# Designing a nanobody against a bAvd-like domain-containing protein

The target is a bacterial bAvd-like domain-containing protein: MAKEVDAITQIYDFVLWFIPKIDKFPRNRRFVLGDRIEVLTLEILELLIEAAYTRRKSTLLRTANLKLEKLRYLVRLAKDLQAINLKAYGHAAKLLDGAGRSIGGWLKYSENEKPQASV

The starting nanobody, numbered sequentially along its chain: QVQLQESGGGLVQPGGSLRLSCAASGFISNFLMMRWYRQAPGEEREFVAFIVNIVNITNYADSVKGRFTISRDNGKNTLYLQMNSLKPEDTAVYFCVALGRSRRYSWGQGTQVTVSS

The two are predicted to dock like this:
């Protein structure tokens, strides 16, 4: 199973599950915090899809990994500001951890296929 | 700033169909996501459907699943909502909403849908 399929699938599943929860954010959180979470999530998905179609994918994967770290912080902030409850936060954290492992594995695999890339 | 304008609303009998359109002044392919919301008199805005532009992921409110279909046509620069098997409960003003990369939502003006028994 290709690592790119796992990463894309996991972010896809997060979109499908979490974006509807943003629609239920309190109004004072929806357009400040919700918008930022949506943009980051969808940009990660775009970067992963693009990486599947390009040979020079490590920059794309590193950018996606950085955006994922930002996303983890914003999702925790959504819990701390009570836009999502603790159960939803726990599930979101689990999904993002899985996606992070898949992106990291994909990055390592793509770098190891070019053992001389660092020269 | 992208402007959104809905059309295709009107009066329809229960069981009937309508297709709403949302025309954009900019390219809809530049949006990350587009949505339909609706609002009945005296009620909060209610999510109807969304589409994620890059992969055509769609999602629907439970109340409209199987009856409504969201789609888009980049060539016509238009978002659609096909509404079948309409019920009086679907009576509302329907809004098109687009999420841009700058985290800014653009909202349409709304189009009235009335399903009279």
């Amino acid at each position: 199973m290709a690592k790119e399929v796992d990463a894309i699938t996991q972010i896809y599943d997060f979109v499908l599950w979490f974006i509807p929860k943003i629609d239920k954010f309190p109004r004072n959180r929806r357009f400040v915090l919700g918008d930022r979470i949506e943009v980051l999530t969808l940009e990660i998905l775009e970067l992963l899809i693009e990486a599947a179609y390009t040979r020079r994918k490590s920059t794309l994967l590193r950018t996606a990994n950085l955006k994922l770290e930002k996303l983890r912080y914003l999702v925790r902030l959504a819990k701390d500001l009570q836009a999502i409850n603790l159960k939803a936060y726990g599930h979101a954290a689990k999904l993002l951890d899985g996606a992070g492992r898949s992106i990291g594995g994909w990055l390592k695999y793509s770098e190891n296929e070019k053992p001389q890339a660092s020269v | 700033q992208v402007q959104l304008q809905e059309s295709g609303g009107g009066l329809v009998q229960p069981g009937g169909s309508l297709r709403l359109s949302c025309a954009a002044s900019g390219f809809i392919s530049n949006f990350l996501m587009m949505r339909w919301y609706r609002q009945a008199p005296g009620e909060e805005r209610e999510f109807v459907a969304f589409i994620v532009n890059i992969v055509n992921i769609t999602n629907y409110a439970d109340s409209v699943k199987g009856r409504f279909t969201i789609s888009r046509d980049n060539g016509k620069n238009t978002l659609y909502l096909q509404m079948n098997s309409l019920k009086p409960e679907d009576t509302a003003v329907y809004f098109c909403v687009a999420l841009g990369r700058s985290r800014r939502y653009s909202w349409g003006q709304g189009t009235q849908v009335t399903v009279s028994s």

All structures here are computed, so every effect on binding is a prediction rather than a measurement.

1. Next to the parent, which is the starting nanobody, the L32S/F50W variant is predicted to bind the target worse. The mutations put a small polar residue in CDR1 and a larger aromatic ring in CDR2. Neither parent nor candidate docks reliably, so contacts cannot explain the loss.

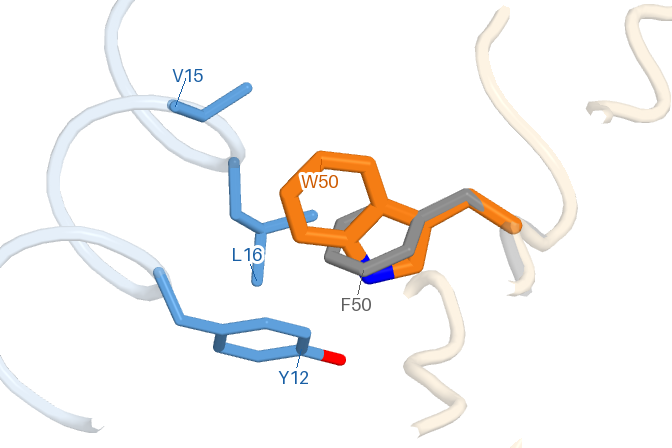
F50W near target Y12, V15 and L16, with the old binder overlaid on the new pose; close-ups show old side chains in gray, new ones in orange and target residues in blue. Throughout, dashed lines are the polar contacts of just the one model drawn; only those that persist from model to model count as bonds in the text.

2. For F50H, the predicted result is a loss in binding relative to the parent. Histidine keeps a ring at this CDR2 position but makes it smaller and more polar. The binder's placement stays uncertain, and F50 is retained.

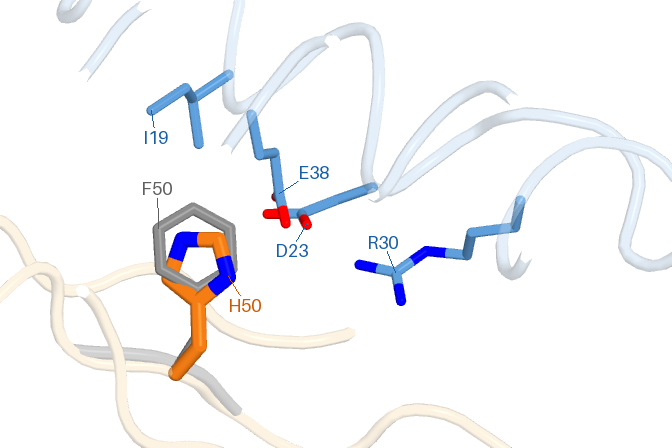
F50H near target I19, D23, R30 and E38, with the old binder overlaid on the new pose.

3. For the L32F/F50W variant, the predicted strength of binding shrinks. Both mutations add aromatic bulk, which can help where there is a hollow to fill. With no dependable pose before or after, we cannot tell what either ring would face.

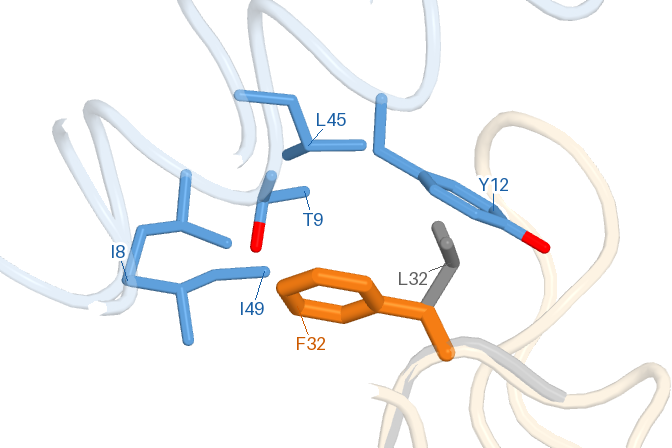
L32F near target Y12, L45 and I49, with the old binder overlaid on the new pose.

4. Against the target, the L32V/R103G variant is predicted to perform worse than the parent. Valine shortens a CDR1 side chain, while glycine removes a positive charge from CDR3 and allows more backbone motion. No clear interface emerges to show which matters.

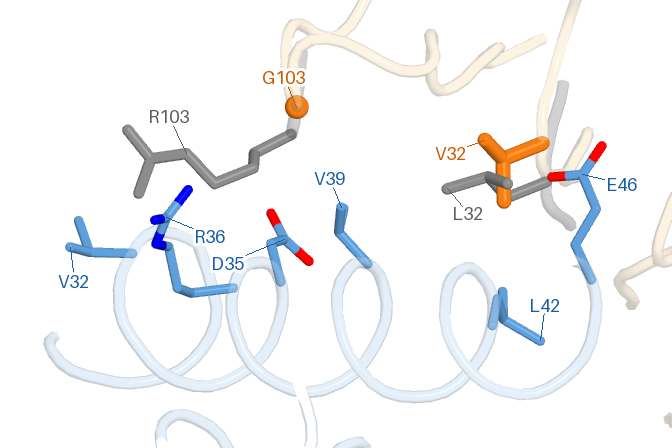
L32V and R103G with target D35, R36, V39 and L42.

5. The predicted effect of I54Y/I57L on binding is unfavorable. Two CDR2 isoleucines give way to an aromatic residue and a differently branched isomer. The model still cannot place the binder with confidence, and the parent stands.

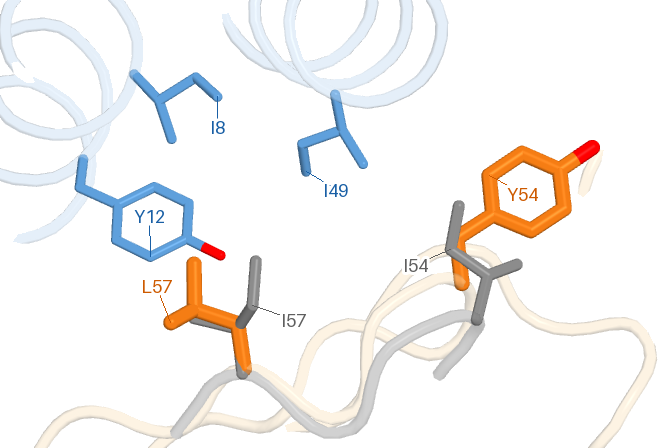
I54Y and I57L near target I8, Y12 and I49, with the old binder overlaid on the new pose.

6. Binding after L32A/I54L is predicted to be weaker. Alanine strips most of the hydrophobic side chain from position 32, and leucine moves the branch point at 54. The pose remains unresolved, leaving no contacts to compare.

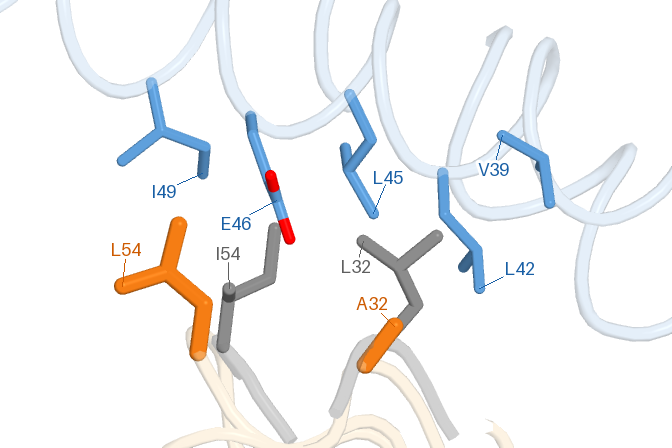
L32A and I54L with target V39, L42, E46 and I49.

7. Next to the parent, the Y105R variant is predicted to bind far better. A well-defined complex appears where there was none. The new CDR3 arginine rests against target F31 and D35 and forms salt bridges with target D35 and E38. Tyrosine has no positive charge to offer these acids, so charge pairing plausibly anchors the binder. The mutation comes alone and can take the credit, and this candidate becomes the parent.

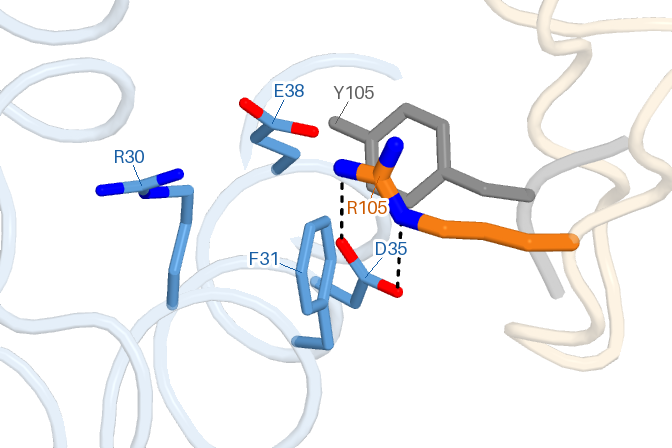
Y105R with target R30, F31, D35 and E38.

8. With F50H on the new parent, the predicted result is a large loss in binding. Binder F50 lies against target I19 and P20, both nonpolar, and with histidine the pose becomes unreliable. This mutation has now lost on its own in both backgrounds, suggesting that the patch prefers a hydrophobic ring to a polar one.

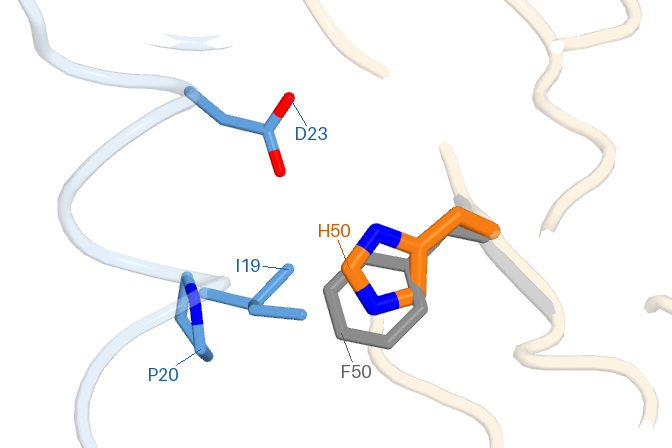
F50H near target I19, P20 and D23, with the variant overlaid on the parent's pose.

9. For the R103L/R105Y variant, the predicted strength of binding falls sharply. In the parent, R103 touches target R36 and V39, putting two positive charges close together. Leucine would remove that repulsion, but restoring Y105 gives up the salt bridges to target D35 and E38, and the defined pose disappears. Given candidate 7, the reversion is the likelier cause, though R103L is not tested separately.

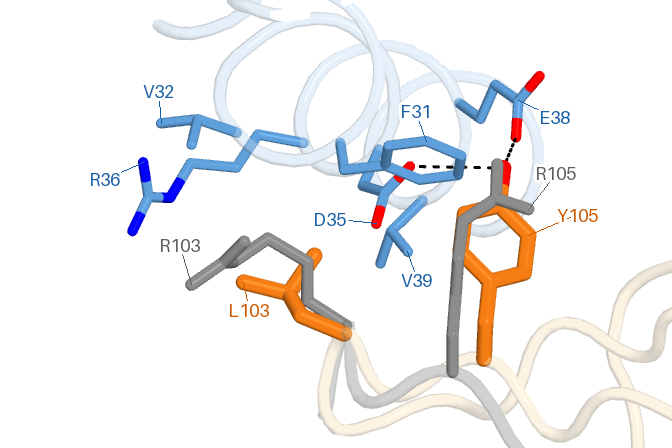
R103L and R105Y with target F31, D35, R36, E38 and V39.

10. Against the target, the R35W/I57L variant is predicted to perform far worse than the parent. Binder R35, in CDR1, forms salt bridges with target D23 and E38, which tryptophan cannot replace. Binder I57 sits against target Y12, V15 and L16, where leucine's shape may fit differently. The candidate no longer docks convincingly, and either mutation could be responsible.

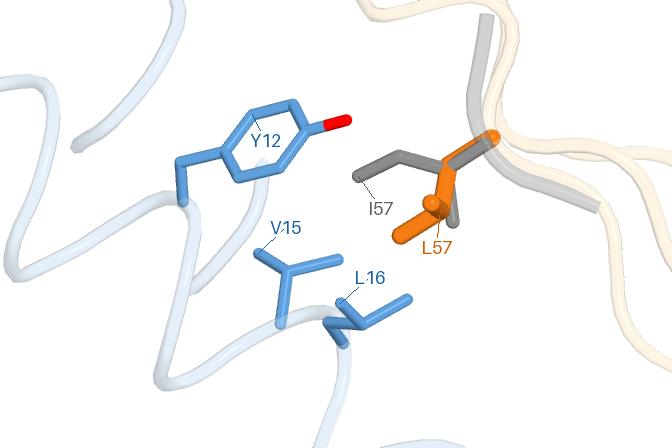
I57L near target Y12, V15 and L16, with the variant overlaid on the parent's pose.

11. The predicted effect of L99N/R103H on binding is roughly neutral. In CDR3, L99 lies across target D35, E38 and V39, whereas N99 only grazes E38. H103 keeps contact with target R36 without arginine's full positive charge, but lets go of V39. Elsewhere, binder R35 packs against target D23 and R105 gains a salt bridge to it, while binder V52 leaves target L42. Better electrostatics may offset poorer packing. The parent is kept.

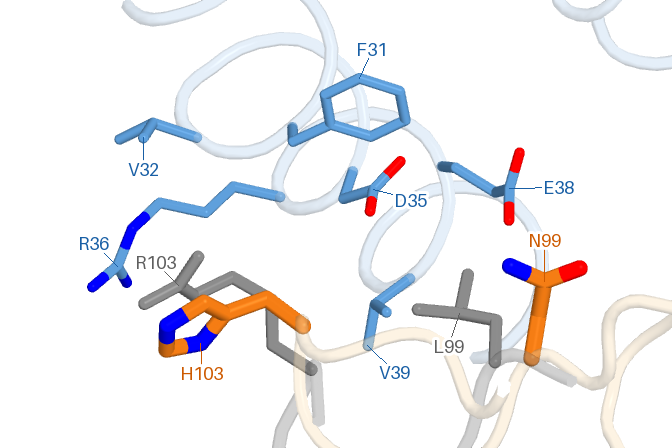
L99N and R103H with target D35, R36, E38 and V39.

12. Binding after R35N/R103P is predicted to be much weaker. Short, neutral N35 loses the salt bridges to target D23 and E38 and finds no lasting partner. P103 only brushes target D35, R36 and V39, and binder R105 and W107 both lose contact with target F31. Proline may distort CDR3, although this second large loss involving R35 also suggests that its charge matters.

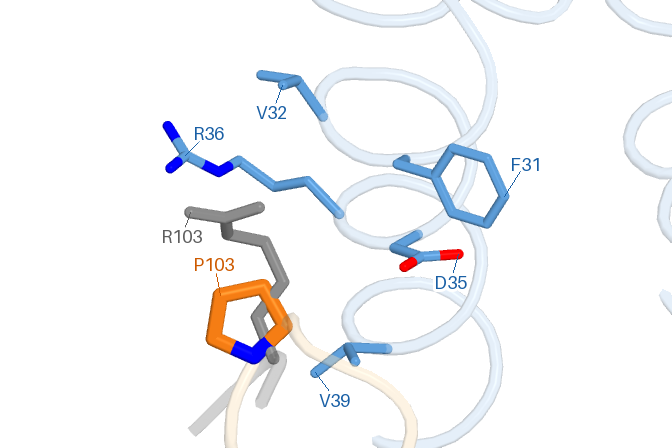
R103P with target F31, D35, R36 and V39.

13. Next to the parent, the F50P/R103E variant is predicted to bind far worse. Proline removes the aromatic ring that covers target I19 and P20 and may disturb the binder's backbone. Glutamate at 103 could attract target R36, but it would also sit near target D35. No trustworthy pose remains to separate these effects.

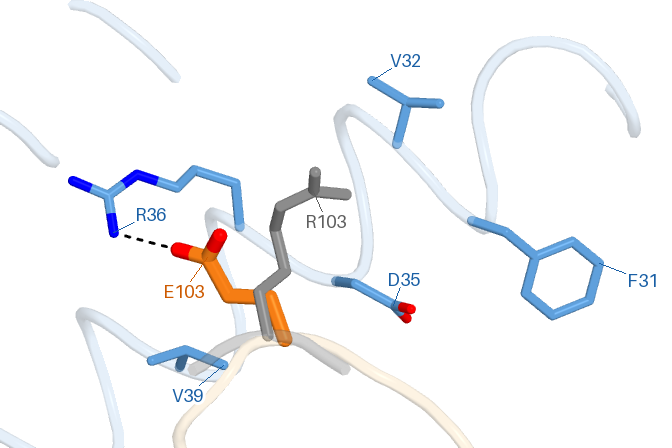
R103E with target F31, D35, R36 and V39.

14. For I57V/R105K, the predicted result is a loss relative to the parent. The shorter V57 keeps target Y12 but misses V15 and L16. K105 holds the salt bridge to target D35 while losing F31 and E38. Binder Y37 gains contact with target D23, and N59 gains a hydrogen bond to the target L16 backbone, but binder V55 leaves target Y12 and L45, and L99 leaves D35. Both mutations are conservative, so reach and shape seem to matter alongside charge and hydrophobicity.

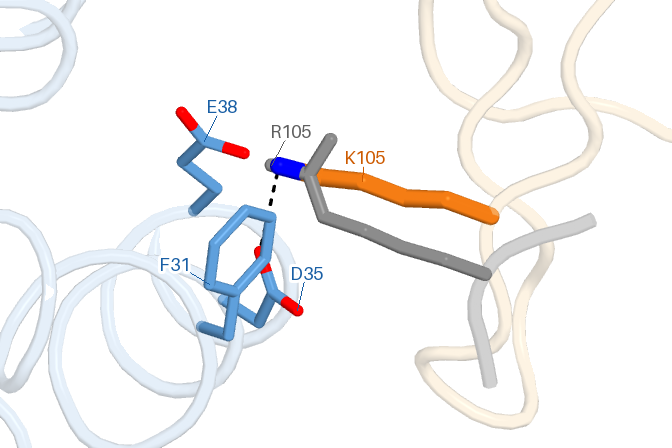
R105K with target F31, D35 and E38.

15. For the L32I/L99I variant, the predicted strength of binding drops steeply. Binder L32 nestles against target V39 and L42, and L99 against D35, E38 and V39. Isoleucine has the same size but branches closer to the backbone, and the pose becomes uncertain. One or both sites may be sensitive to shape, with 32 a reasonable suspect since candidate 11 tolerates a change at 99.

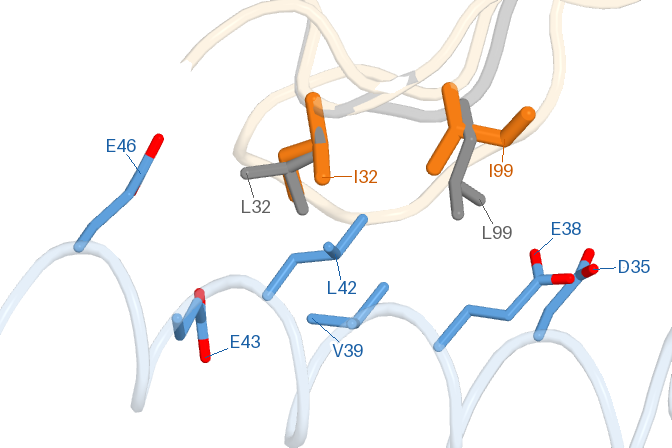
L32I and L99I near target D35, E38, V39 and L42, with the variant overlaid on the parent's pose.

16. Against the target, the L32F/V55L variant is predicted to perform far worse than the parent. Both mutations enlarge side chains that already have partners: L32 meets target V39 and L42, and V55, in CDR2, meets target Y12 and L45. Crowding could explain why the binder no longer settles into place, but the model does not show which site is at fault.

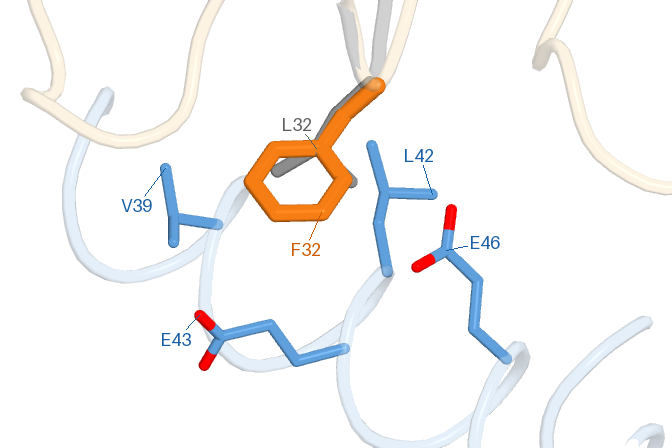
L32F with target V39, L42, E43 and E46.

17. The predicted effect of M33E/R101Y on binding is strongly unfavorable. Binder M33, in CDR1, touches target I19 and L42, and R101, in CDR3, forms a salt bridge with target E46. Glutamate would bring negative charge to a nonpolar spot near target E38, while tyrosine removes the charge paired with E46. Either could account for the loss of a reliable pose.

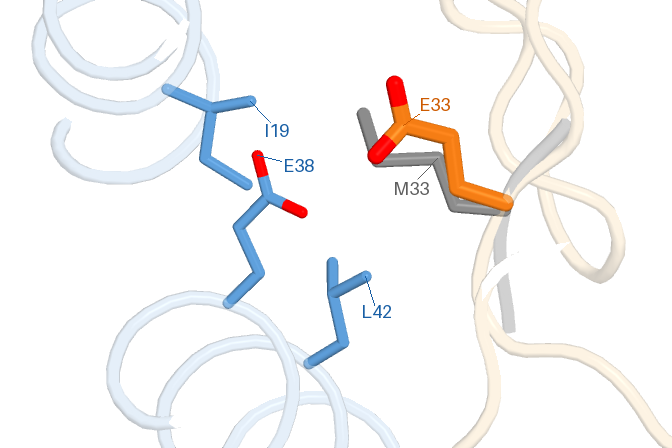
M33E near target I19, E38 and L42, with the variant overlaid on the parent's pose.

18. Binding after G100L/R103A is predicted to be stronger. A103 fits against target D35 and R36, giving up the V39 contact but ending the close approach of like charges. L100, like the glycine before it, only skims target V39, though it may restrict the motion of CDR3. Relieving repulsion is a plausible contribution, but other replacements of R103 brought no gain in their own pairings, and neither mutation is isolated here. Both pass into the new parent.

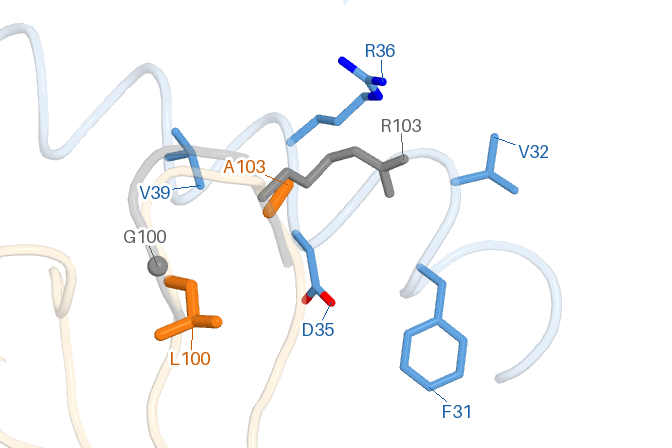
G100L and R103A with target D35, R36 and V39.

19. Next to the parent, the M33S/R104T variant is predicted to bind better. S33 trades methionine's contacts with target I19 and L42 for a hydrogen bond to target E38, an acid that a neutral hydroxyl should suit better than the glutamate of candidate 17. Position 104, in CDR3, has no persistent target contact either way. Meanwhile binder F50 loses target P20, A103 loses D35, and R105 loses its salt bridge to E38. The contacts only partly explain the gain, which belongs to the pair, and both mutations are kept.

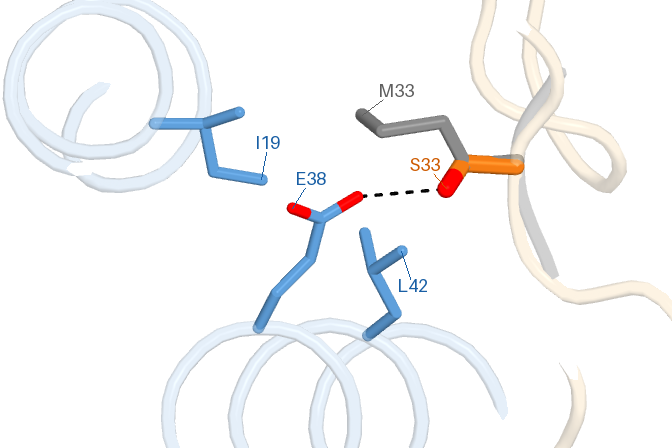
M33S with target I19, E38 and L42.

Candidate 19 is the best design overall. It carries M33S, G100L, R103A, R104T and Y105R, has a confidently modeled interface, and is predicted to bind far better than the starting nanobody.

Its sequence is: QVQLQESGGGLVQPGGSLRLSCAASGFISNFLSMRWYRQAPGEEREFVAFIVNIVNITNYADSVKGRFTISRDNGKNTLYLQMNSLKPEDTAVYFCVALLRSATRSWGQGTQVTVSS

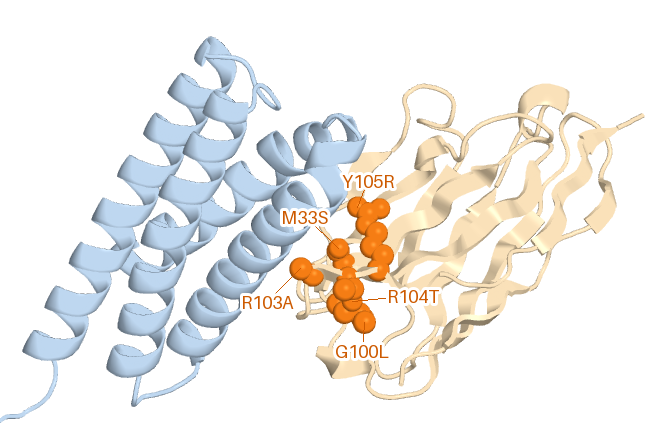
The final complex, with the target in pale blue, the binder in pale orange and the side chains that differ from the start as orange spheres.

On this helical face of the target, the predictions favor positive charges placed opposite the acids. Binder R105 pairs with target D35 and has the clearest support from a single mutation. Binder R35 pairs with target D23 and E38, R101 pairs with E43 and E46, and S33 adds a hydrogen bond to E38. Opposite target R36, the favored choice is a small, neutral residue, A103.

The predictions also favor closely fitted hydrophobic side chains. Binder F50 covers target I19, L32 meets V39 and L42, and V52 meets L42. Binder I54 lies against target E46 and I49, V55 against Y12, I57 against Y12, V15 and L16, and L99 across D35, E38 and V39.

The changes they disfavor are histidine at 50 and, on the less direct evidence of paired mutations, removing the arginines at 35, 101 or 105, putting an acid at 33 or proline at 50 or 103, and resizing or reshaping the side chains at 32, 55 and 57.